User: The target is the UPF0102 protein SAMN05421753_105275 from Planctomycetales: MAVFRVGWLRRLFGDRGERAAARYLRRQGYRILARQARSRSGEIDLIALDQGTIVFVEVKTRTSHVKGHPAEAVDAAKQRQMTRAALAWLKRRKLLNHRGRFDIVAITWHPGSPPVIEHFKDAFQGTGQGQMYS

The starting design is a 94-residue minibinder: YKEELMRALLYLKEFFDDKDNYQPEYVGNLDRAFRRLRSGLRGVGDDKSRRIIELINEVLELIRDYREYGSMSVSTLFRRIKERVERMIRVLEE

Co-folded model of the target and the binder:
């Protein structure tokens, strides 16, 4: 029985990248509304509030030691999944009248240095359905 | 159990070494984590396990006092929990 394995601790506290993204967003004045928000339509890494706009965030993490780090665009299938998950989240909370947007926070880890954080605001529009907030 | 518990305690120490993690949103998950560690130790029965259970009970009481009375800041809570984790590590190292 592996009661003391660290894998469950990592699931409780999120990964390092998600924590770094949340800290970054708080420093920019955002309020974190949810983490790892699941629905039947999919999962959203972070949901935050930026001056009345509800922001759905995809966190991308990589390290300088790991080969094969393409510049990661969110492909069309992922965009559709996130759009559906965001609408479900908003509908459940009766927030469909609020402005929404999709951001990407990319985090690159470097040994011995602070991580490099790149924040892409409004990185894509909701697809396959109407306007995000409609 | 000692090797696996040490790895878990070292993970927790690393978490507490980063003061940016001192956030109220983690308090519920800290409660769950220490309760799970305590549960895993109840079947062991040796002196070190009993001493670590006592330290875990202190951590759970600190969390309870924070939640019920607002008796301390989240920063103070996390520092006091970190101190207990460090003592648990030292118990295992004896």
């Amino acid at each position: 029985m592996a009661v003391f394995r660290v894998g469950w601790l990592r699931r409780l506290f999120g990964d390092r990248g998600e924590r770094a993204a949340a800290r970054y967003l708080r420093r920019q004045g955002y309020r974190i509304l949810a983490r790892q928000a699941r629905s039947r339509s999919g999962e959203i890494d972070l949901i935050a509030l930026d001056q009345g706009t509800i922001v759905f965030v995809e966190v991308k993490t990589r390290t300088s030691h790991v080969k094969g780090h393409p510049a990661e665009a969110v492909d069309a299938a992922k965009q559709r999944q996130m759009t559906r998950a965001a609408l479900a989240w908003l509908k459940r909370r009766k927030l469909l009248n609020h402005r929404g947007r999709f951001d990407i926070v990319a985090i690159t880890w470097h040994p011995g240095s602070p991580p490099v954080i790149e924040h892409f605001k409004d990185a894509f529009q909701g697809t396959g359905q109407g306007q995000m907030y409609s | 159990y000692k090797e696996e518990l040490m790895r878990a305690l070292l993970y927790l120490k690393e978490f507490f070494d980063d003061k940016d993690n001192y956030q109220p949103e983690y308090v519920g998950n800290l409660d769950r984590a220490f309760r799970r560690l305590r549960s895993g130790l109840r079947g062991v029965g040796d002196d070190k396990s009993r001493r670590i259970i006592e330290l875990i009970n202190e951590v759970l009481e600190l969390i309870r006092d924070y939640r019920e009375y607002g008796s301390m800041s989240v920063s103070t809570l996390f520092r006091r929990i970190k101190e207990r984790v460090e003592r648990m590590i030292r118990v295992l190292e004896e």

Where do they meet?

Expert: Mainly along a hydrophobic stretch near the target's N-terminus, made of F4 in a loop and the helical W8, L9, L12 and F13. The binder covers it with L5, Y11, L12 and F15 from helix 1 and Y26, N29, L30, A33, R36, L37 and L41 from helix 2. Nearby, binder D18, D20 and E25 form salt bridges with a patch of target arginines: R23, R26, R27 and R35. All structures and binding outcomes here are computed, not measured.

User: Is Y11W tolerated without loss of predicted affinity?

Expert: Yes, predicted affinity is about unchanged. In helix 1, binder Y11 rests against target L9 and R10. The larger tryptophan also reaches target V6 and F13, with no evident benefit. The starting design remains the running best.

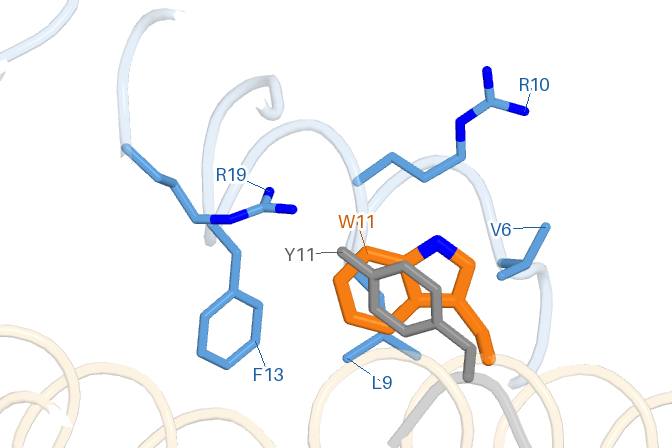
Y11W near target V6, L9, R10 and F13, with the old side chain gray, the new one orange and target residues blue. Here and below, any dashes link polar atoms that lie close in one sampled model; the text goes by what most predictions agree on, which may be fewer bonds.

User: Is L37M expected to enhance or reduce affinity?

Expert: It is expected to do neither, and leucine stays. Binder L37, in helix 2, touches target F4 and W8, while methionine keeps only F4. A flexible hydrophobic side chain seems an adequate stand-in.

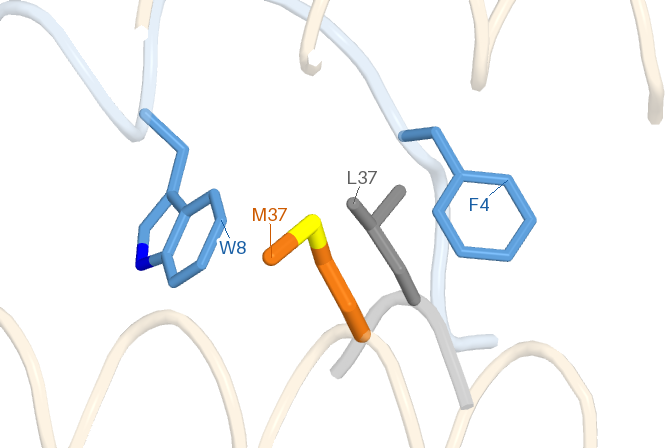
L37M beside target F4 and W8.

User: Classify predicted binding with A8I as increased, decreased or unchanged.

Expert: Essentially unchanged, so it is not kept. Binder A8, in helix 1, only grazes target F4, V6 and L9. Isoleucine makes fuller contact with target F4, R5 and L9, and binder Y11 gains a hydrogen bond to the backbone of target G14. The contacts do not explain why no gain follows.

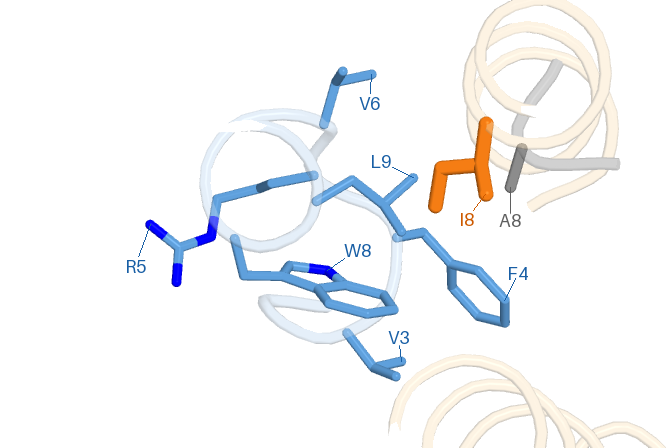
A8I among target F4, R5, V6 and L9.

User: How does the variant with N21Q and R36V compare with the running best?

Expert: It matches it closely in predicted affinity, and neither substitution is kept. Binder loop residue N21 brushes target R19 and R23, and the longer glutamine settles against R19. In helix 2, valine meets target W8 as arginine does, suggesting that this contact does not need a charge.

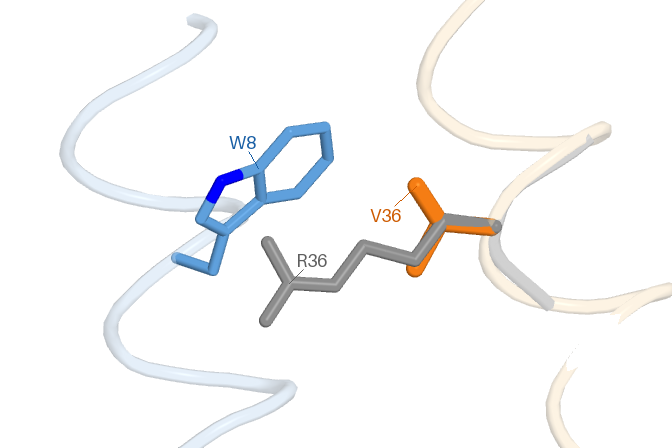
R36V beside target W8, with the old binder laid onto the new pose.

User: Say whether N29S hurts or helps predicted binding.

Expert: It helps, and this variant becomes the running best. Binder N29, in helix 2, touches target L12 and F13 and hydrogen-bonds to the backbone of that leucine. Serine preserves all this and adds a hydrogen bond to target R35, which loses its salt bridge with binder E25. Binder D20 also gains a backbone hydrogen bond with target R26, and binder R32 meets target L12. The shorter polar side chain may let this region fit more snugly.

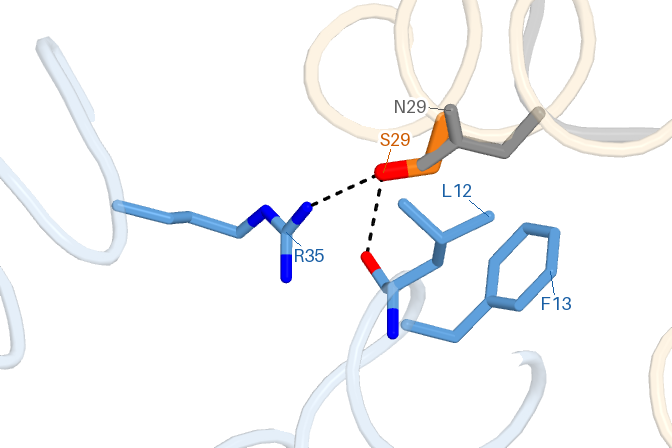
N29S with target L12, F13 and R35.

User: Should L5H with Y26R be considered a gain-of-binding variant?

Expert: No, it is predicted to lose much of its binding and is dropped. In the running best, L5 in helix 1 touches target F4, and Y26 in helix 2 lies against target F13, R19 and R35. The variant cannot be placed reliably, so its contacts are unknown. Histidine may weaken a hydrophobic contact, and arginine may be repelled by the target's arginines, but this trial cannot separate the two.

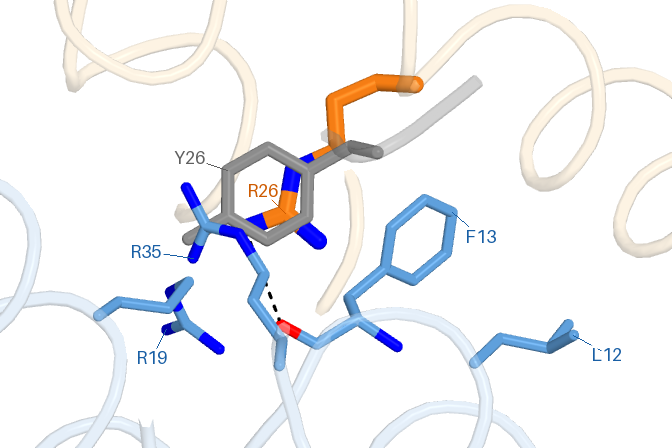
Y26R near target F13, R19 and R35.

User: Is F15S tolerated without loss of affinity?

Expert: No, predicted affinity falls sharply, so phenylalanine stays. Binder F15, in helix 1, sits against target F13. The serine variant has no dependable modelled arrangement, but a small polar group probably cannot replace the contact between aromatic rings.

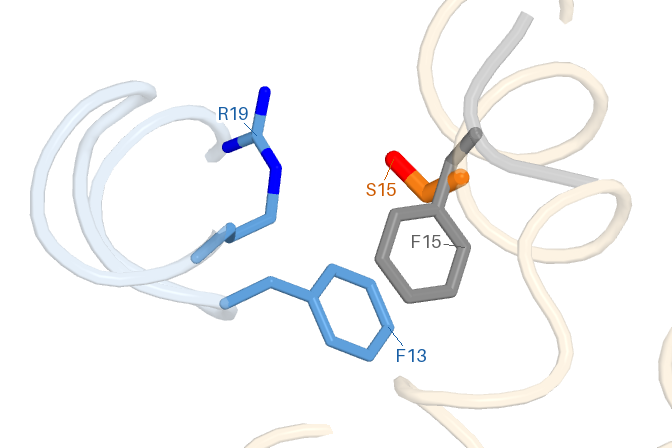
F15S beside target F13 and R19.

User: Are Y1Q and R32I together expected to enhance or reduce affinity?

Expert: They are expected to enhance it, and both join N29S in the running best. At the binder's N-terminus, tyrosine hardly reaches target F4, whereas glutamine rests against it. In helix 2, isoleucine takes over arginine's contact with target L12, plausibly suiting that nonpolar neighbour better. Neither substitution can be credited alone.

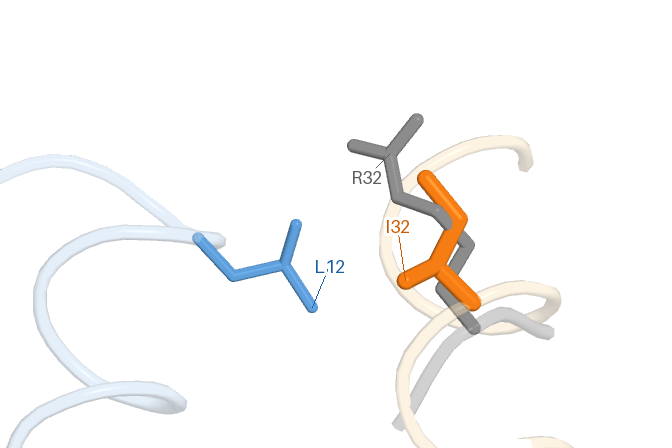
R32I beside target L12.

User: Classify the predicted effect of Q1I with I32W on binding.

Expert: Decreased, so binder Q1 and I32 stay. Isoleucine at position 1 gives up most of glutamine's contact with target F4. Tryptophan keeps target L12 and adds W8, while binder D20 loses its backbone hydrogen bond with target R26. The bulky ring may shift the binder, though either substitution could be responsible.

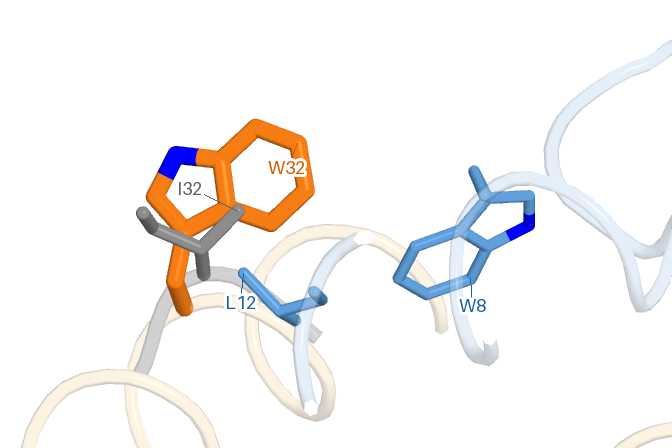
I32W with target W8 and L12.

User: How does D20L compare with the running best?

Expert: It falls short in predicted affinity and is set aside. Binder loop residue D20 forms salt bridges with target R23 and R26, plus a backbone hydrogen bond with R26. Leucine still touches R23 but makes none of these bonds, which suggests that the negative charge matters here.

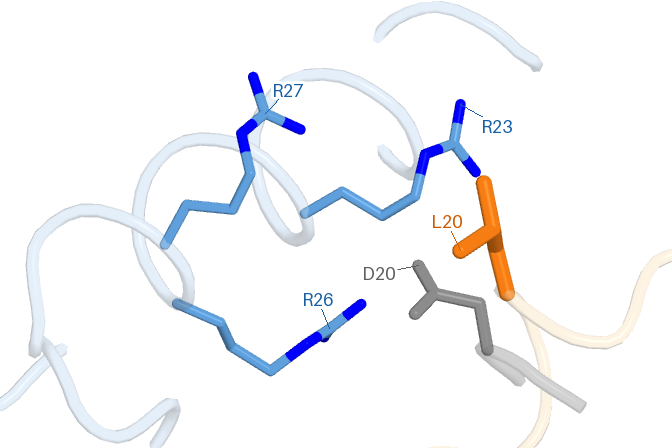
D20L near target R23, R26 and R27.

User: Say whether S29N with L37I hurts or helps.

Expert: It hurts predicted binding greatly, and neither is kept. Restoring asparagine removes position 29's hydrogen bond to target R35, which pairs with binder E25 again, while E25 loses touch with target I32. Isoleucine at 37 keeps target W8 but loses F4. Undoing the earlier gain probably contributes, and isoleucine's branching near the backbone may add to the cost.

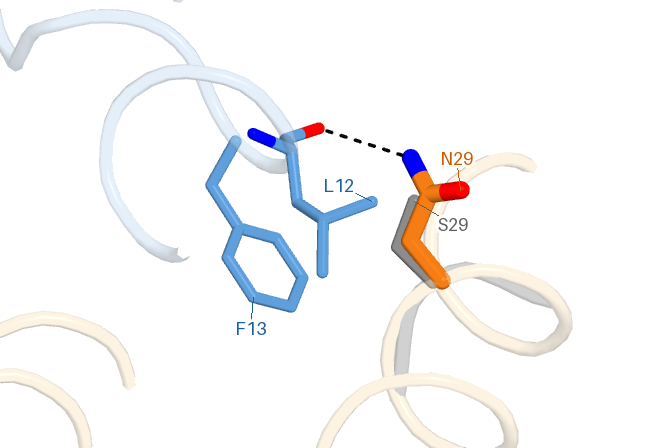
S29N beside target L12 and F13, with the old binder laid onto the new pose.

User: Should E25K with I32M be considered a gain-of-binding variant?

Expert: No, a large loss is predicted, and the running best stands. Binder E25, in helix 2, forms a salt bridge with target R26 and contacts target I32 and R35, while the binder's own I32 touches target L12. No trustworthy complex emerges for the variant. Repulsion between lysine and the arginines is plausible, but methionine's share is unknown.

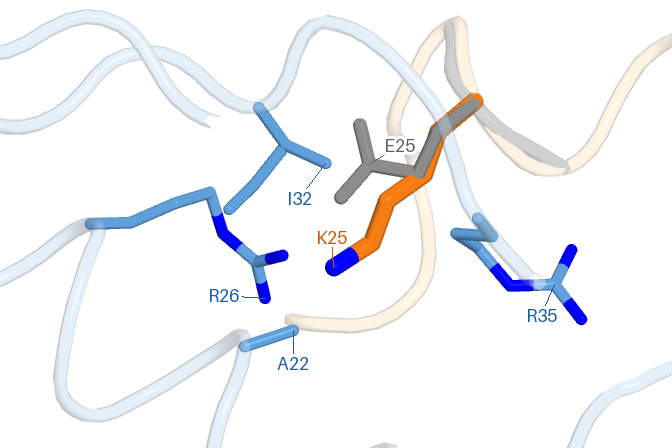
E25K near target R26, I32 and R35, with the variant laid onto the earlier design's pose.

User: Is A8M tolerated without loss of affinity?

Expert: Yes, predicted affinity is about the same, and alanine stays. Where alanine only skims the surface, methionine lies against target F4, R5, V6, W8 and L9, although binder A33 loses contact with target W8. As with isoleucine, there seems to be room here but little reward for filling it.

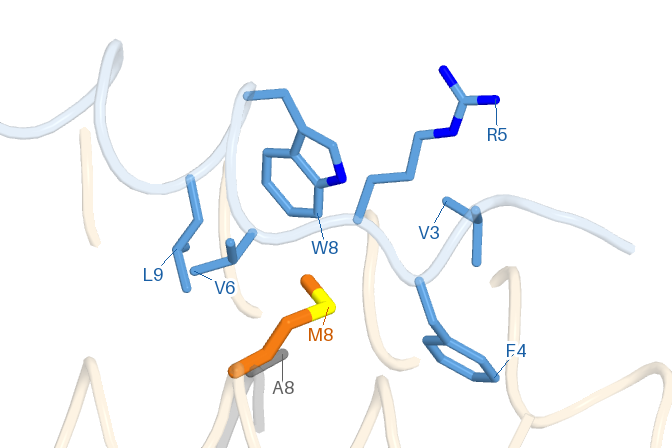
A8M among target F4, R5, V6, W8 and L9.

User: Are Q1R and A33K expected to enhance or reduce affinity?

Expert: They are expected to reduce it severely and are discarded. Binder Q1 touches target F4, and A33 in helix 2 nestles against target W8 and F13. The variant's placement is too uncertain to give new contacts. A long, charged lysine probably fits poorly against those rings, although the trial does not isolate it.

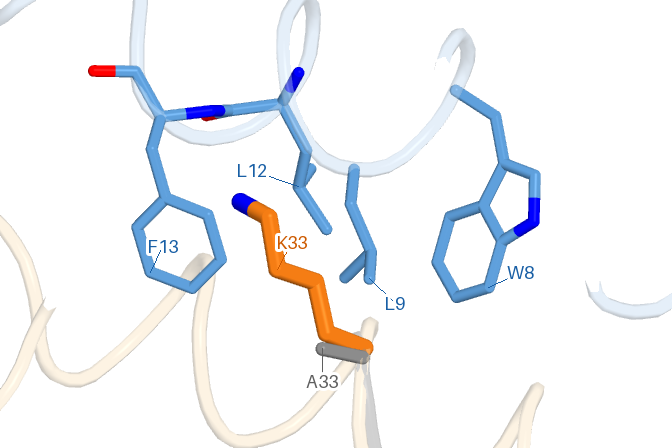
A33K near target W8, L9, L12 and F13, with the variant laid onto the earlier design's pose.

User: Classify the predicted effect of Q23P with R36Y on binding.

Expert: Greatly decreased, so neither is carried forward. Binder loop residue Q23 leans on target R26, and binder R36 on target W8, but the variant has no reliable binding position. Proline could distort the loop, or tyrosine could crowd W8 where the smaller valine is tolerated. The cause remains open.

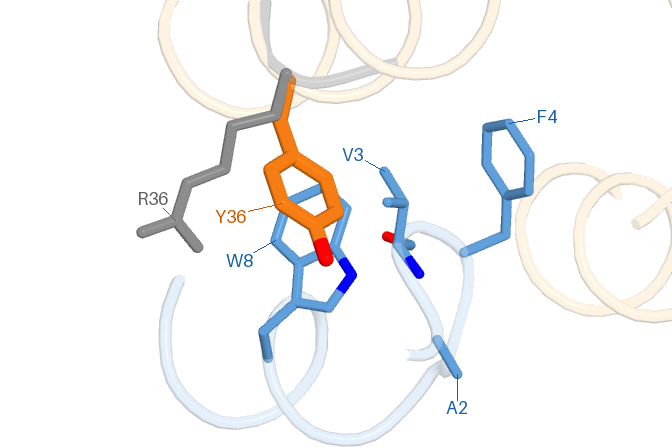
R36Y near target F4 and W8, with the variant laid onto the earlier design's pose.

User: How does E25Y compare with the running best?

Expert: It outperforms it in predicted affinity and takes its place. Tyrosine trades glutamate's salt bridge with target R26 for a hydrogen bond, and lies against target R26, I32 and R35. The backbone hydrogen bonds from binder position 25 to target R35 and from binder D20 to target R26 disappear, as does binder Q1's contact with target F4. A broad ring with a polar tip may suit this partly nonpolar patch well enough to outweigh those losses.

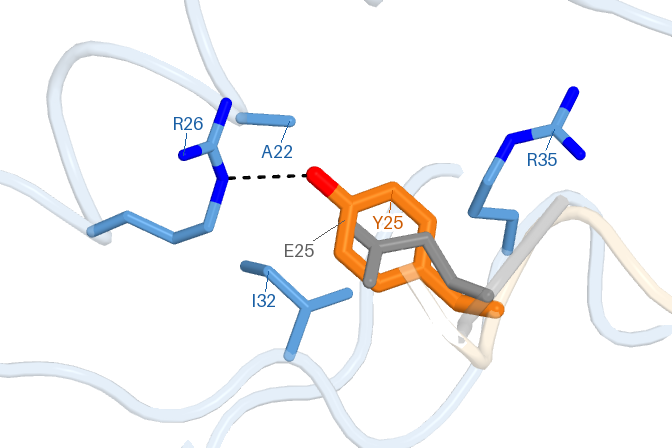
E25Y with target A22, R26, I32 and R35.

User: Which design is best overall?

Expert: The one carrying Y1Q, E25Y, N29S and R32I, which is predicted to bind far better than the start, in a confidently modelled complex: QKEELMRALLYLKEFFDDKDNYQPYYVGSLDIAFRRLRSGLRGVGDDKSRRIIELINEVLELIRDYREYGSMSVSTLFRRIKERVERMIRVLEE

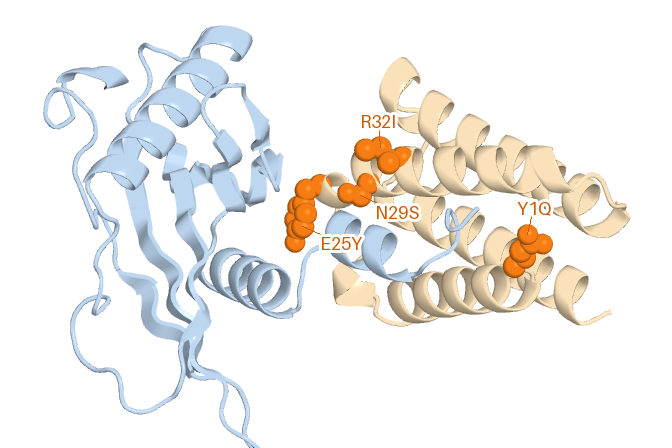
The whole final complex, with the target pale blue, the binder pale orange and side chains that differ from the start as orange spheres.

User: What does this target want from a binder?

Expert: The predictions favor hydrophobic cover for target F4, W8, L9, L12 and F13. Binder L5, Y11, L12, F15, Y26, L30, I32, A33, L37 and L41 supply it, with the clearest evidence for the aromatic F15. Facing the target's arginines, they favor an acid at binder position 20, a small hydrogen-bonding serine at 29 and tyrosine at 25. Binder Q1 and I32 are supported only as a pair, and only I32 keeps its contact in the final complex.

They disfavor a small polar residue at 15 and leucine in place of the acid at 20. Paired substitutions warn, less firmly, against positive charge at 25, 26 or 33, proline at 23 and large rings at 32 or 36. Extra bulk at 8 or 11 adds contact without improving predicted binding, so matching the local chemistry appears to matter more than touching more of the target.